Engineer: The surface this nanobody covers is a patch of strands and loops on a LexA family transcriptional regulator from Nitrobacteraceae, with arginines and lysines beside an acidic loop.

The target sequence is: MPKSLIHRLQETRLALGNKGKPLSQTRFGEMIGVSQAAVSRWEKAEDQPTEENLLKLIEIEPSFAEFLPIRAQNLPVYSMVAAGKLSAAPTIEQAHIAELKRLPVAGLPKGQYFILQVNGDSMSRIAPDGAYIVVDRGDRTPITGKCYIFMVNGEATFKRYRAKPLRLEPVSFNLDHDPIELDDLEGISVVGRVVKVFMDL

The starting nanobody is: QVKLEESGGGLVQAGGSLRLSCAASGSTSSIDSMGWFRQAPGKEREFVADISSSGRFIYYADSVKGRFTIYRDNYKNTVYLQMNSLKPEDTAVYYCNAITRGPFKEYWGQGTQVTVSS

Folding the sequences together gives this model.
């Protein structure tokens, strides 16, 4: 039990209180669905909030998020060529594609993710050649200004979406790349949204 | 930050011409494209024209193709909209828009009124 968590609980009860008196442990417990005894044990370092308790505490005071366990998901890495098959299957496992390796990635909410390695420089201002990009295959409704993996003419491409007028934009230091101009989204598919970039140096 | 200042709006008779200007200041090296949108009373803001910072990629709404020309002065960070053969339905507030390349951000000018009388 970190001392900073106990301090945060007491500060939070004080902030919710009135005229310098903290909100009672009973009332505080009611707000998050626990007994007074549970709150008392936390503040005495005799017990710890569960992850579920912490999620409810975060709804009251966002700074409790620092006490969530750090979790890394081991995500499969695929080649860009595999993107179409990965998007066509109901799940990543059902695509039956051999992964190249796995890499740990922290800080992702619940979702279906995989990693591609960038090949080329059409998005070099965001992700240089050889960078890893984390793709959320559950996020397939394109929004202007966000980056996605698209299937265009049977090939995967990493671009920024722009709705008006409709086009897929490179974001590169290399100005030789052209936007892909579209009349509509028919005939292309969205593999997923690119949500994180990282690389080994 | 990017700051945009429009000018050149006014009252003109149908068939006439106007040239709108939009001068960009601030972090102008980050601009990826500049363009124009317009909004008539009671309607949603609609796309008019866009030009990339290189000048290589130019886009027009179908309603203005052949009548409007967008171009830029690379030295002045200024984009122009030459509007010819104006129609009463072109009456709107015209807004300059700039998009930065990374991160993606949109900047808007204050708007300039264009009124086309019949």
């Amino acid at each position: 039990m970190p001392k900073s968590l106990i301090h945060r609980l007491q500060e939070t009860r004080l902030a919710l209180g009135n005229k310098g008196k903290p909100l009672s442990q009973t009332r505080f417990g009611e707000m998050i669905g626990v007994s007074q005894a549970a709150v008392s044990r936390w503040e005495k370092a005799e017990d710890q909030p569960t992850e579920e308790n912490l999620l409810k505490l975060i709804e009251i005071e966002p700074s409790f998020a620092e006490f969530l366990p750090i979790r890394a998901q081991n995500l499969p890495v695929y080649s860009m060529v595999a993107a179409g098959k990965l998007s066509a299957a109901p799940t990543i496992e059902q695509a039956h594609i051999a992964e190249l390796k796995r890499l740990p990635v922290a800080g992702l909410p619940k979702g279906q993710y995989f990693i591609l390695q960038v090949n080329g420089d059409s998005m070099s201002r965001i992700a240089p050649d050889g960078a890893y990009i984390v793709v959320d295959r559950g996020d397939r409704t394109p929004i202007t200004g966000k980056c996605y993996i698209f299937m265009v003419n049977g090939e995967a491409t990493f671009k920024r979406y722009r709705a008006k007028p409709l086009r897929l934009e490179p974001v590169s230091f290399n100005l030789d790349h052209d936007p892909i101009e579209l009349d509509d989204l028919e005939g292309i598919s969205v593999v997923g949204r690119v949500v994180k970039v990282f690389m080994d140096l | 930050q990017v700051k945009l200042e429009e000018s050149g709006g006014g009252l003109v008779q149908a068939g006439g011409s106007l040239r709108l200007s939009c001068a960009a200041s601030g972090s102008t090296s980050s601009i990826d494209s500049m363009g124009w949108f317009r909004q008539a009373p009671g309607k949603e803001r609609e796309f008019v024209a866009d030009i990339s910072s290189s000048g290589r990629f130019i886009y027009y709404a179908d309603s203005v193709k052949g009548r409007f020309t967008i171009y830029r002065d690379n030295y002045k960070n200024t984009v122009y909209l030459q509007m010819n053969s104006l129609k009463p339905e072109d009456t709107a507030v015209y807004y300059c828009n700039a998009i930065t390349r990374g991160p993606f951000k949109e900047y808007w000018g204050q708007g300039t009124q264009v009124t086309v009388s019949s």

How do they meet?

Analyst: The structures and every judgment about binding here come from computation, not measurement. Numbering runs sequentially along each chain, without an antibody scheme. The binder's CDR1 faces target Arg160 and Arg162, its CDR2 reaches from those arginines to the loop around target Asp178, and its CDR3 lies by target Arg125 and Thr144.

Engineer: What does the binder mutation Arg101Glu, in CDR3, do?

Analyst: It scores below the starting design, which remains our template, the best so far. Arg101 packs against target Arg125 despite their like charges, and its backbone hydrogen-bonds to target Arg160. Glutamate trades these contacts for a salt bridge with Arg160, while binder Asp32 gains one with target Arg162. The lost contacts apparently matter more than matching charges.

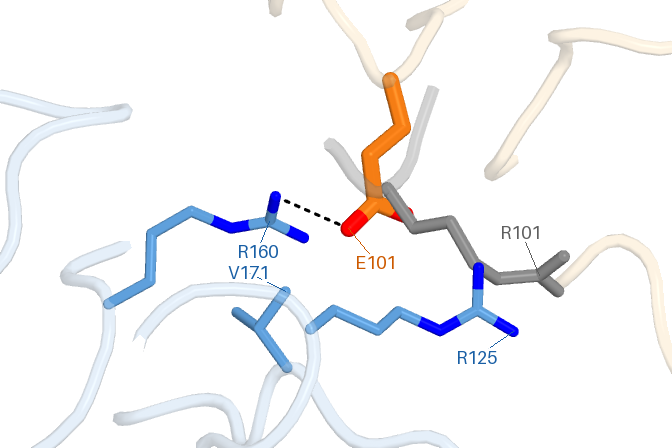
Arg101Glu near target Arg125, Arg160 and Val171, with the old side chain gray, the new one orange and target residues blue. Dashes in these pictures mark polar contacts in a single prediction; a bond that most other predictions lack is treated as absent in the text.

Engineer: And Phe57Val, in CDR2?

Analyst: That mutant scores far below the template. Phe57 rests against target Asp178 and Pro179, whereas with valine no reliable binding arrangement emerges. A short, branched side chain probably cannot cover what the flat ring does.

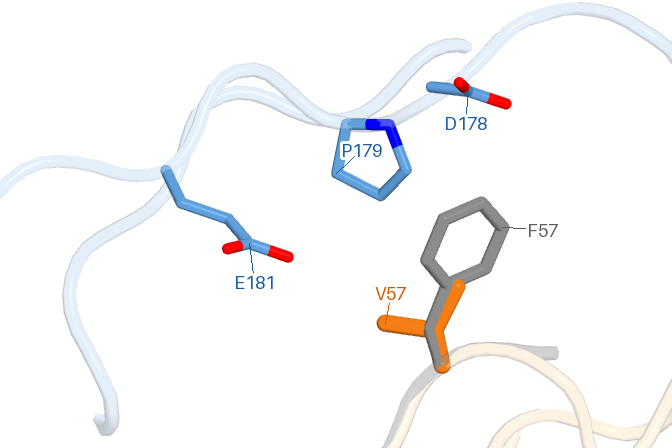
Phe57Val overlaid on the template's pose, beside target Asp178, Pro179 and Glu181.

Engineer: How does Asp50Gln fare, also in CDR2?

Analyst: It is predicted to be very harmful. Asp50 forms salt bridges with target Arg162 and Arg167. Glutamine is longer and neutral, so it presumably leaves that positive cluster uncompensated, and the nanobody has no convincing placement.

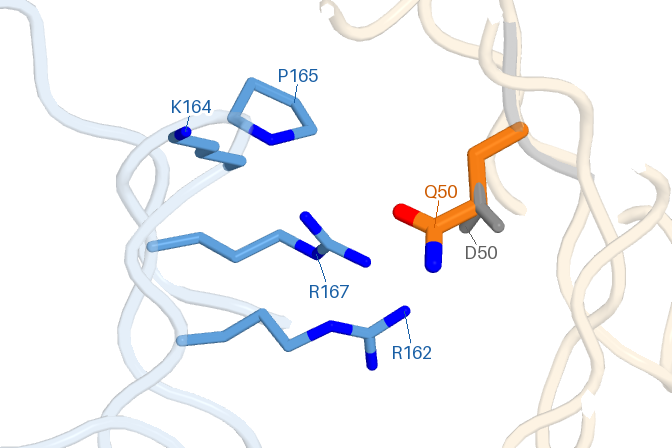
Asp50Gln on the template's pose, with target Arg162, Lys164, Pro165 and Arg167.

Engineer: What about Phe57Lys?

Analyst: This scores far below the template. Lysine might seem suited to the acidic target Asp178, but the complex becomes too uncertain to read contacts from. A positive charge seems no substitute for the ring's packing against Asp178 and Pro179.

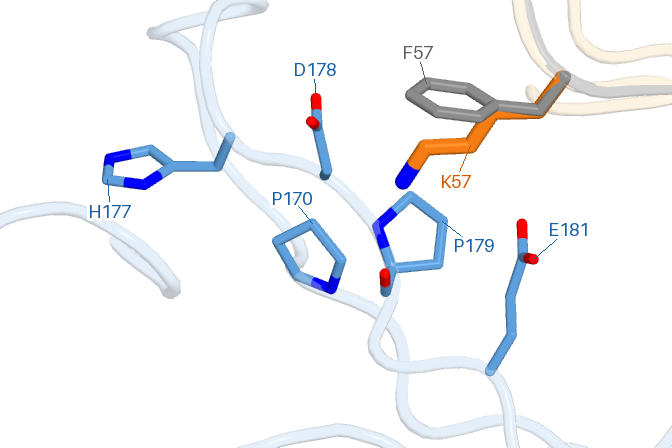
Phe57Lys placed on the template's pose, near target His177, Asp178, Pro179 and Glu181.

Engineer: Next door in CDR2, what happens with Arg56Asn?

Analyst: The mutation is predicted to be strongly harmful. Arg56 makes a salt bridge with target Asp178 and a hydrogen bond to the backbone of target Leu175. Asparagine lacks both the charge and the reach, which may be why no dependable pose is found.

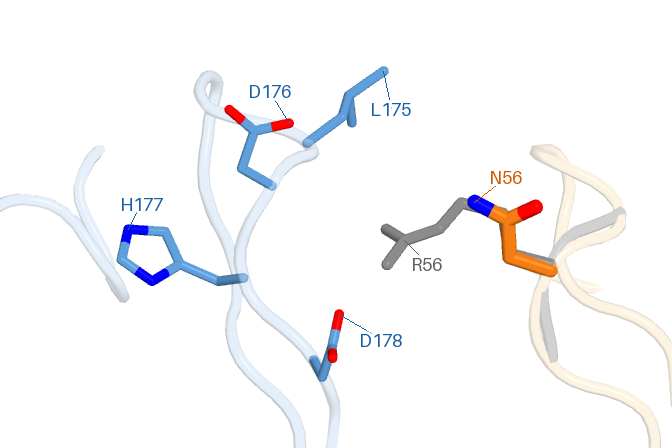
Arg56Asn overlaid on the template's pose, by target Leu175, Asp176, His177 and Asp178.

Engineer: And Arg56Lys?

Analyst: It too scores far below the template, with its position on the target unresolved. Lysine keeps the positive charge, so charge alone appears insufficient. Arginine's broad guanidinium group can donate hydrogen bonds in several directions, which likely lets it engage target Asp178 and Leu175 together.

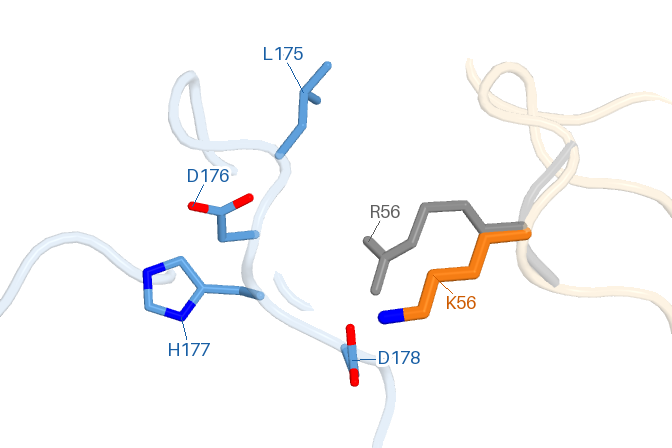
Arg56Lys on the template's pose, alongside target Leu175, Asp176, His177 and Asp178.

Engineer: In CDR3, how does Phe104Gln do?

Analyst: It scores above the template and takes its place. Phe104 lies against target Thr144, Gly145 and Arg160. Gln104 instead packs on target Cys147, and its backbone hydrogen-bonds to target Lys146. Elsewhere, binder Asp32 and Ile99 now pack against Arg160, framework Phe37 meets target Lys164, and Asp32 is no longer close to the like-charged target Glu169. Removing the bulky ring may let the whole interface settle more snugly.

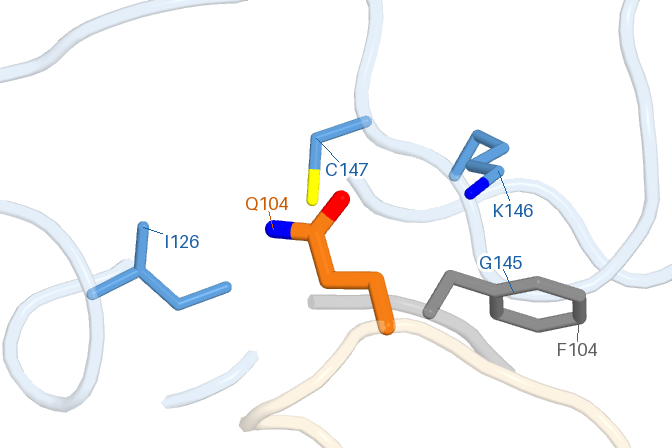
Phe104Gln with the old binder overlaid on the new pose, near target Ile126, Gly145, Lys146 and Cys147.

Engineer: With Gln104 carried forward, what does Arg56Tyr do?

Analyst: It is predicted to be very harmful. In this template Arg56 also packs against target Leu175, besides bonding to its backbone and pairing with target Asp178. Tyrosine offers bulk and a hydroxyl but no salt bridge, and it yields no credible complex. As with asparagine and lysine, the missing guanidinium is the likely cause.

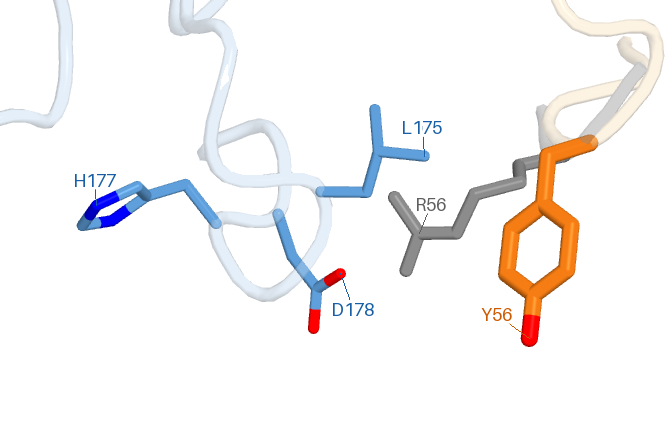
Arg56Tyr superimposed on the template's pose, with target Leu175, His177 and Asp178.

Engineer: How about Phe57Leu?

Analyst: The mutant scores far below the template and cannot be placed with confidence. Leucine is hydrophobic and larger than valine, yet it still cannot stand in for the ring against target Asp178 and Pro179. Aromatic faces often pack well on proline, so shape may matter here as well as hydrophobicity.

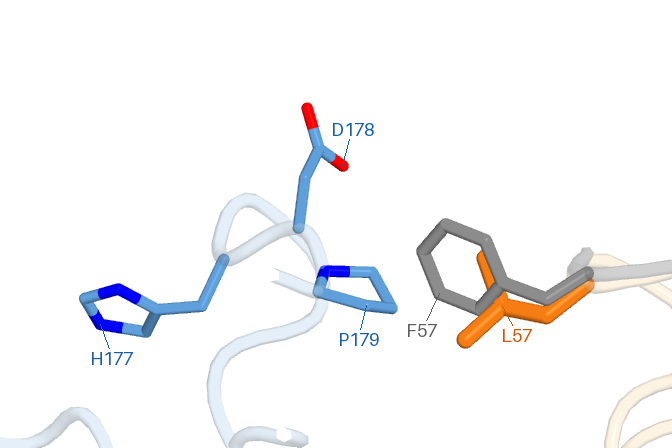
Phe57Leu on the template's pose, next to target His177, Asp178 and Pro179.

Engineer: What comes of Gln104Pro?

Analyst: It scores below the template. Proline retains both the backbone hydrogen bond to target Lys146 and the packing on target Cys147, so the contacts do not explain the drop. Its rigid ring might strain CDR3, but that is conjecture.

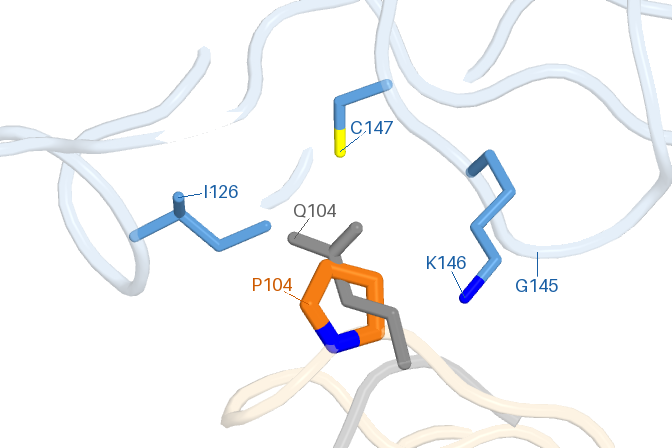
Gln104Pro beside target Ile126, Gly145, Lys146 and Cys147.

Engineer: Further along CDR3, what about Glu106His?

Analyst: That is predicted to be severely harmful. Glu106 packs against target Thr144, and with histidine there is no trustworthy pose. The mutation changes shape and removes a negative charge, though such a modest contact hardly accounts for so large an effect.

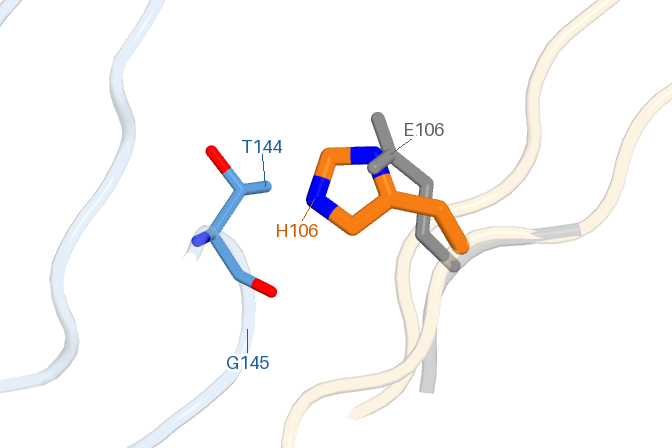
Glu106His overlaid on the template's pose, by target Thr144 and Gly145.

Engineer: And Glu106Ser?

Analyst: Serine also scores far below the template, leaving the binding arrangement uncertain. It may be too short to reach target Thr144. Since a small side chain fares like a ring, crowding is unlikely to be the whole explanation. Glutamate's length or charge could matter, perhaps for the shape of CDR3 itself.

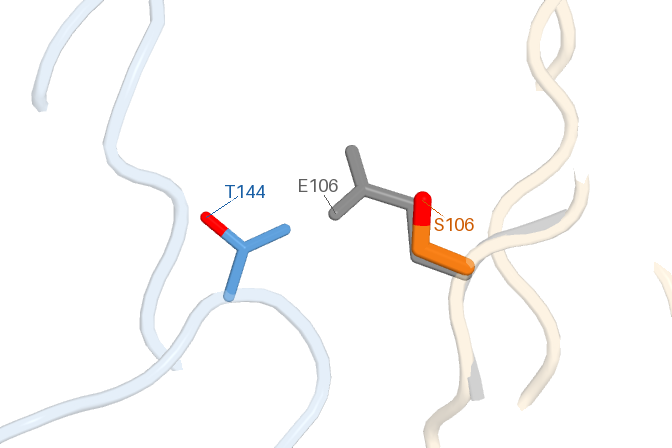
Glu106Ser on the template's pose, near target Thr144.

Engineer: Turning to CDR1, what does Ser33Asn do?

Analyst: It is predicted to be harmless, scoring about level with the template, so Ser33 stays. Serine hydrogen-bonds to target Arg162, while asparagine packs on that residue and hydrogen-bonds to target Arg160 and Glu169. Binder Ser54 gains packing on target Leu175, and binder Gln104 bonds to the backbone of target Cys147. However, binder Asp50 now sits near the like-charged Glu169, so gains and costs may cancel.

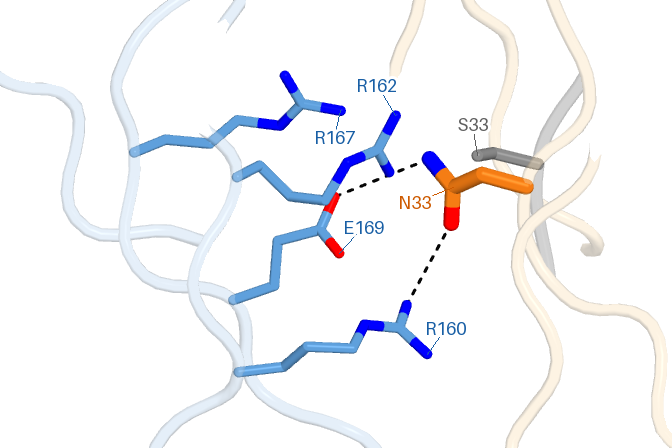
Ser33Asn among target Arg160, Arg162, Arg167 and Glu169.

Engineer: How does Arg101Tyr compare?

Analyst: It is predicted to be helpful, and this mutant becomes the template. Arg101 packs on target Arg125 and Val171 but puts positive charge beside positive charge. Tyrosine keeps that packing, removes the repulsion and hydrogen-bonds to Arg125, although binder Asp32 loses its packing on target Arg160. Glutamate also removed the repulsion but gave up the packing, which suggests that the benefit depends on staying against Arg125.

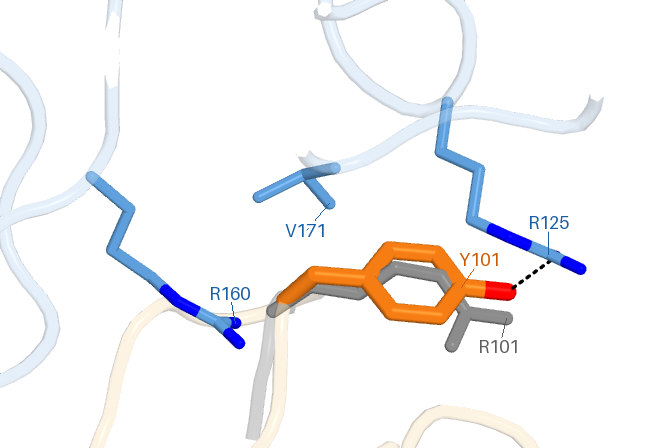
Arg101Tyr with target Arg125, Arg160 and Val171.

Engineer: With Gln104 and Tyr101 in place, what about Asp32Gln in CDR1?

Analyst: It scores far below the template. Asp32 makes a salt bridge with target Arg160, which a neutral amide cannot do, and the mutant has no well-defined place on the target. As at binder position 50, the negative charge is probably what counts.

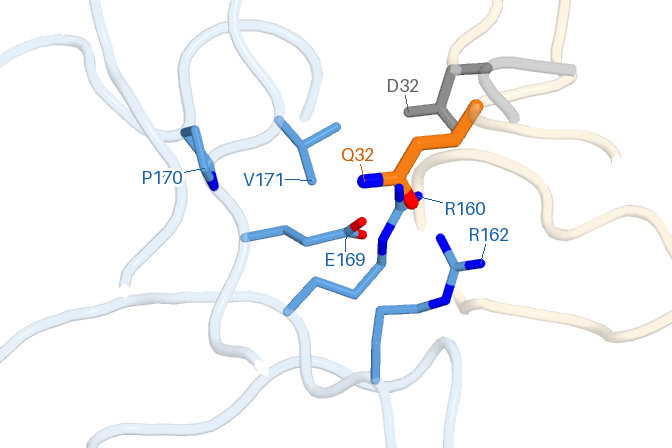
Asp32Gln overlaid on the template's pose, near target Arg160, Arg162, Glu169 and Val171.

Engineer: And Tyr59Asp, in CDR2?

Analyst: The mutation is predicted to be highly harmful. Tyr59 packs against target Pro165, Arg167 and Glu181, and hydrogen-bonds to Glu181. Aspartate gives no reliable pose, plausibly because it removes that broad surface and brings a negative charge near Glu181.

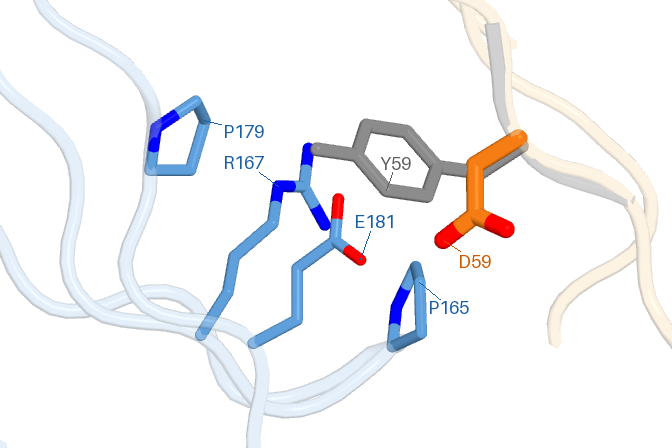
Tyr59Asp on the template's pose, with target Pro165, Arg167, Pro179 and Glu181.

Engineer: Which design comes out best overall?

Analyst: The one carrying Phe104Gln and Arg101Tyr. It scores far above the starting nanobody, though its interface is predicted with only moderate confidence.

Its sequence is: QVKLEESGGGLVQAGGSLRLSCAASGSTSSIDSMGWFRQAPGKEREFVADISSSGRFIYYADSVKGRFTIYRDNYKNTVYLQMNSLKPEDTAVYYCNAITYGPQKEYWGQGTQVTVSS

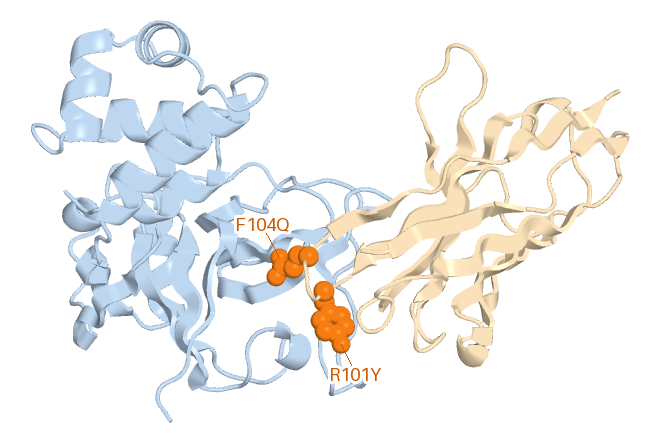
The final complex, with the target pale blue, the binder pale orange and the side chains that differ from the start as orange spheres.

Engineer: So what does this target want from a binder?

Analyst: The predictions favor acidic side chains facing its arginines, with binder Asp32 at target Arg160 and binder Asp50 at target Arg162 and Arg167. Along the acidic loop, they favor binder Arg56 for target Leu175 and Asp178, with aromatic rings at binder positions 57 and 59 against target Pro179 and Pro165 respectively. In CDR3, they prefer tyrosine at 101 against target Arg125, glutamine at 104 beside target Lys146, and glutamate at 106 by target Thr144. Binder position 33 accepts serine or asparagine.

They argue against neutralizing those aspartates, replacing Glu106, giving up the rings at 57 and 59, or putting glutamate at 101 or proline at 104. Even conservative swaps, such as lysine for Arg56 or leucine for Phe57, are expected to weaken binding greatly, so a side chain here seems to need the shape as well as the charge or hydrophobicity that suits its site.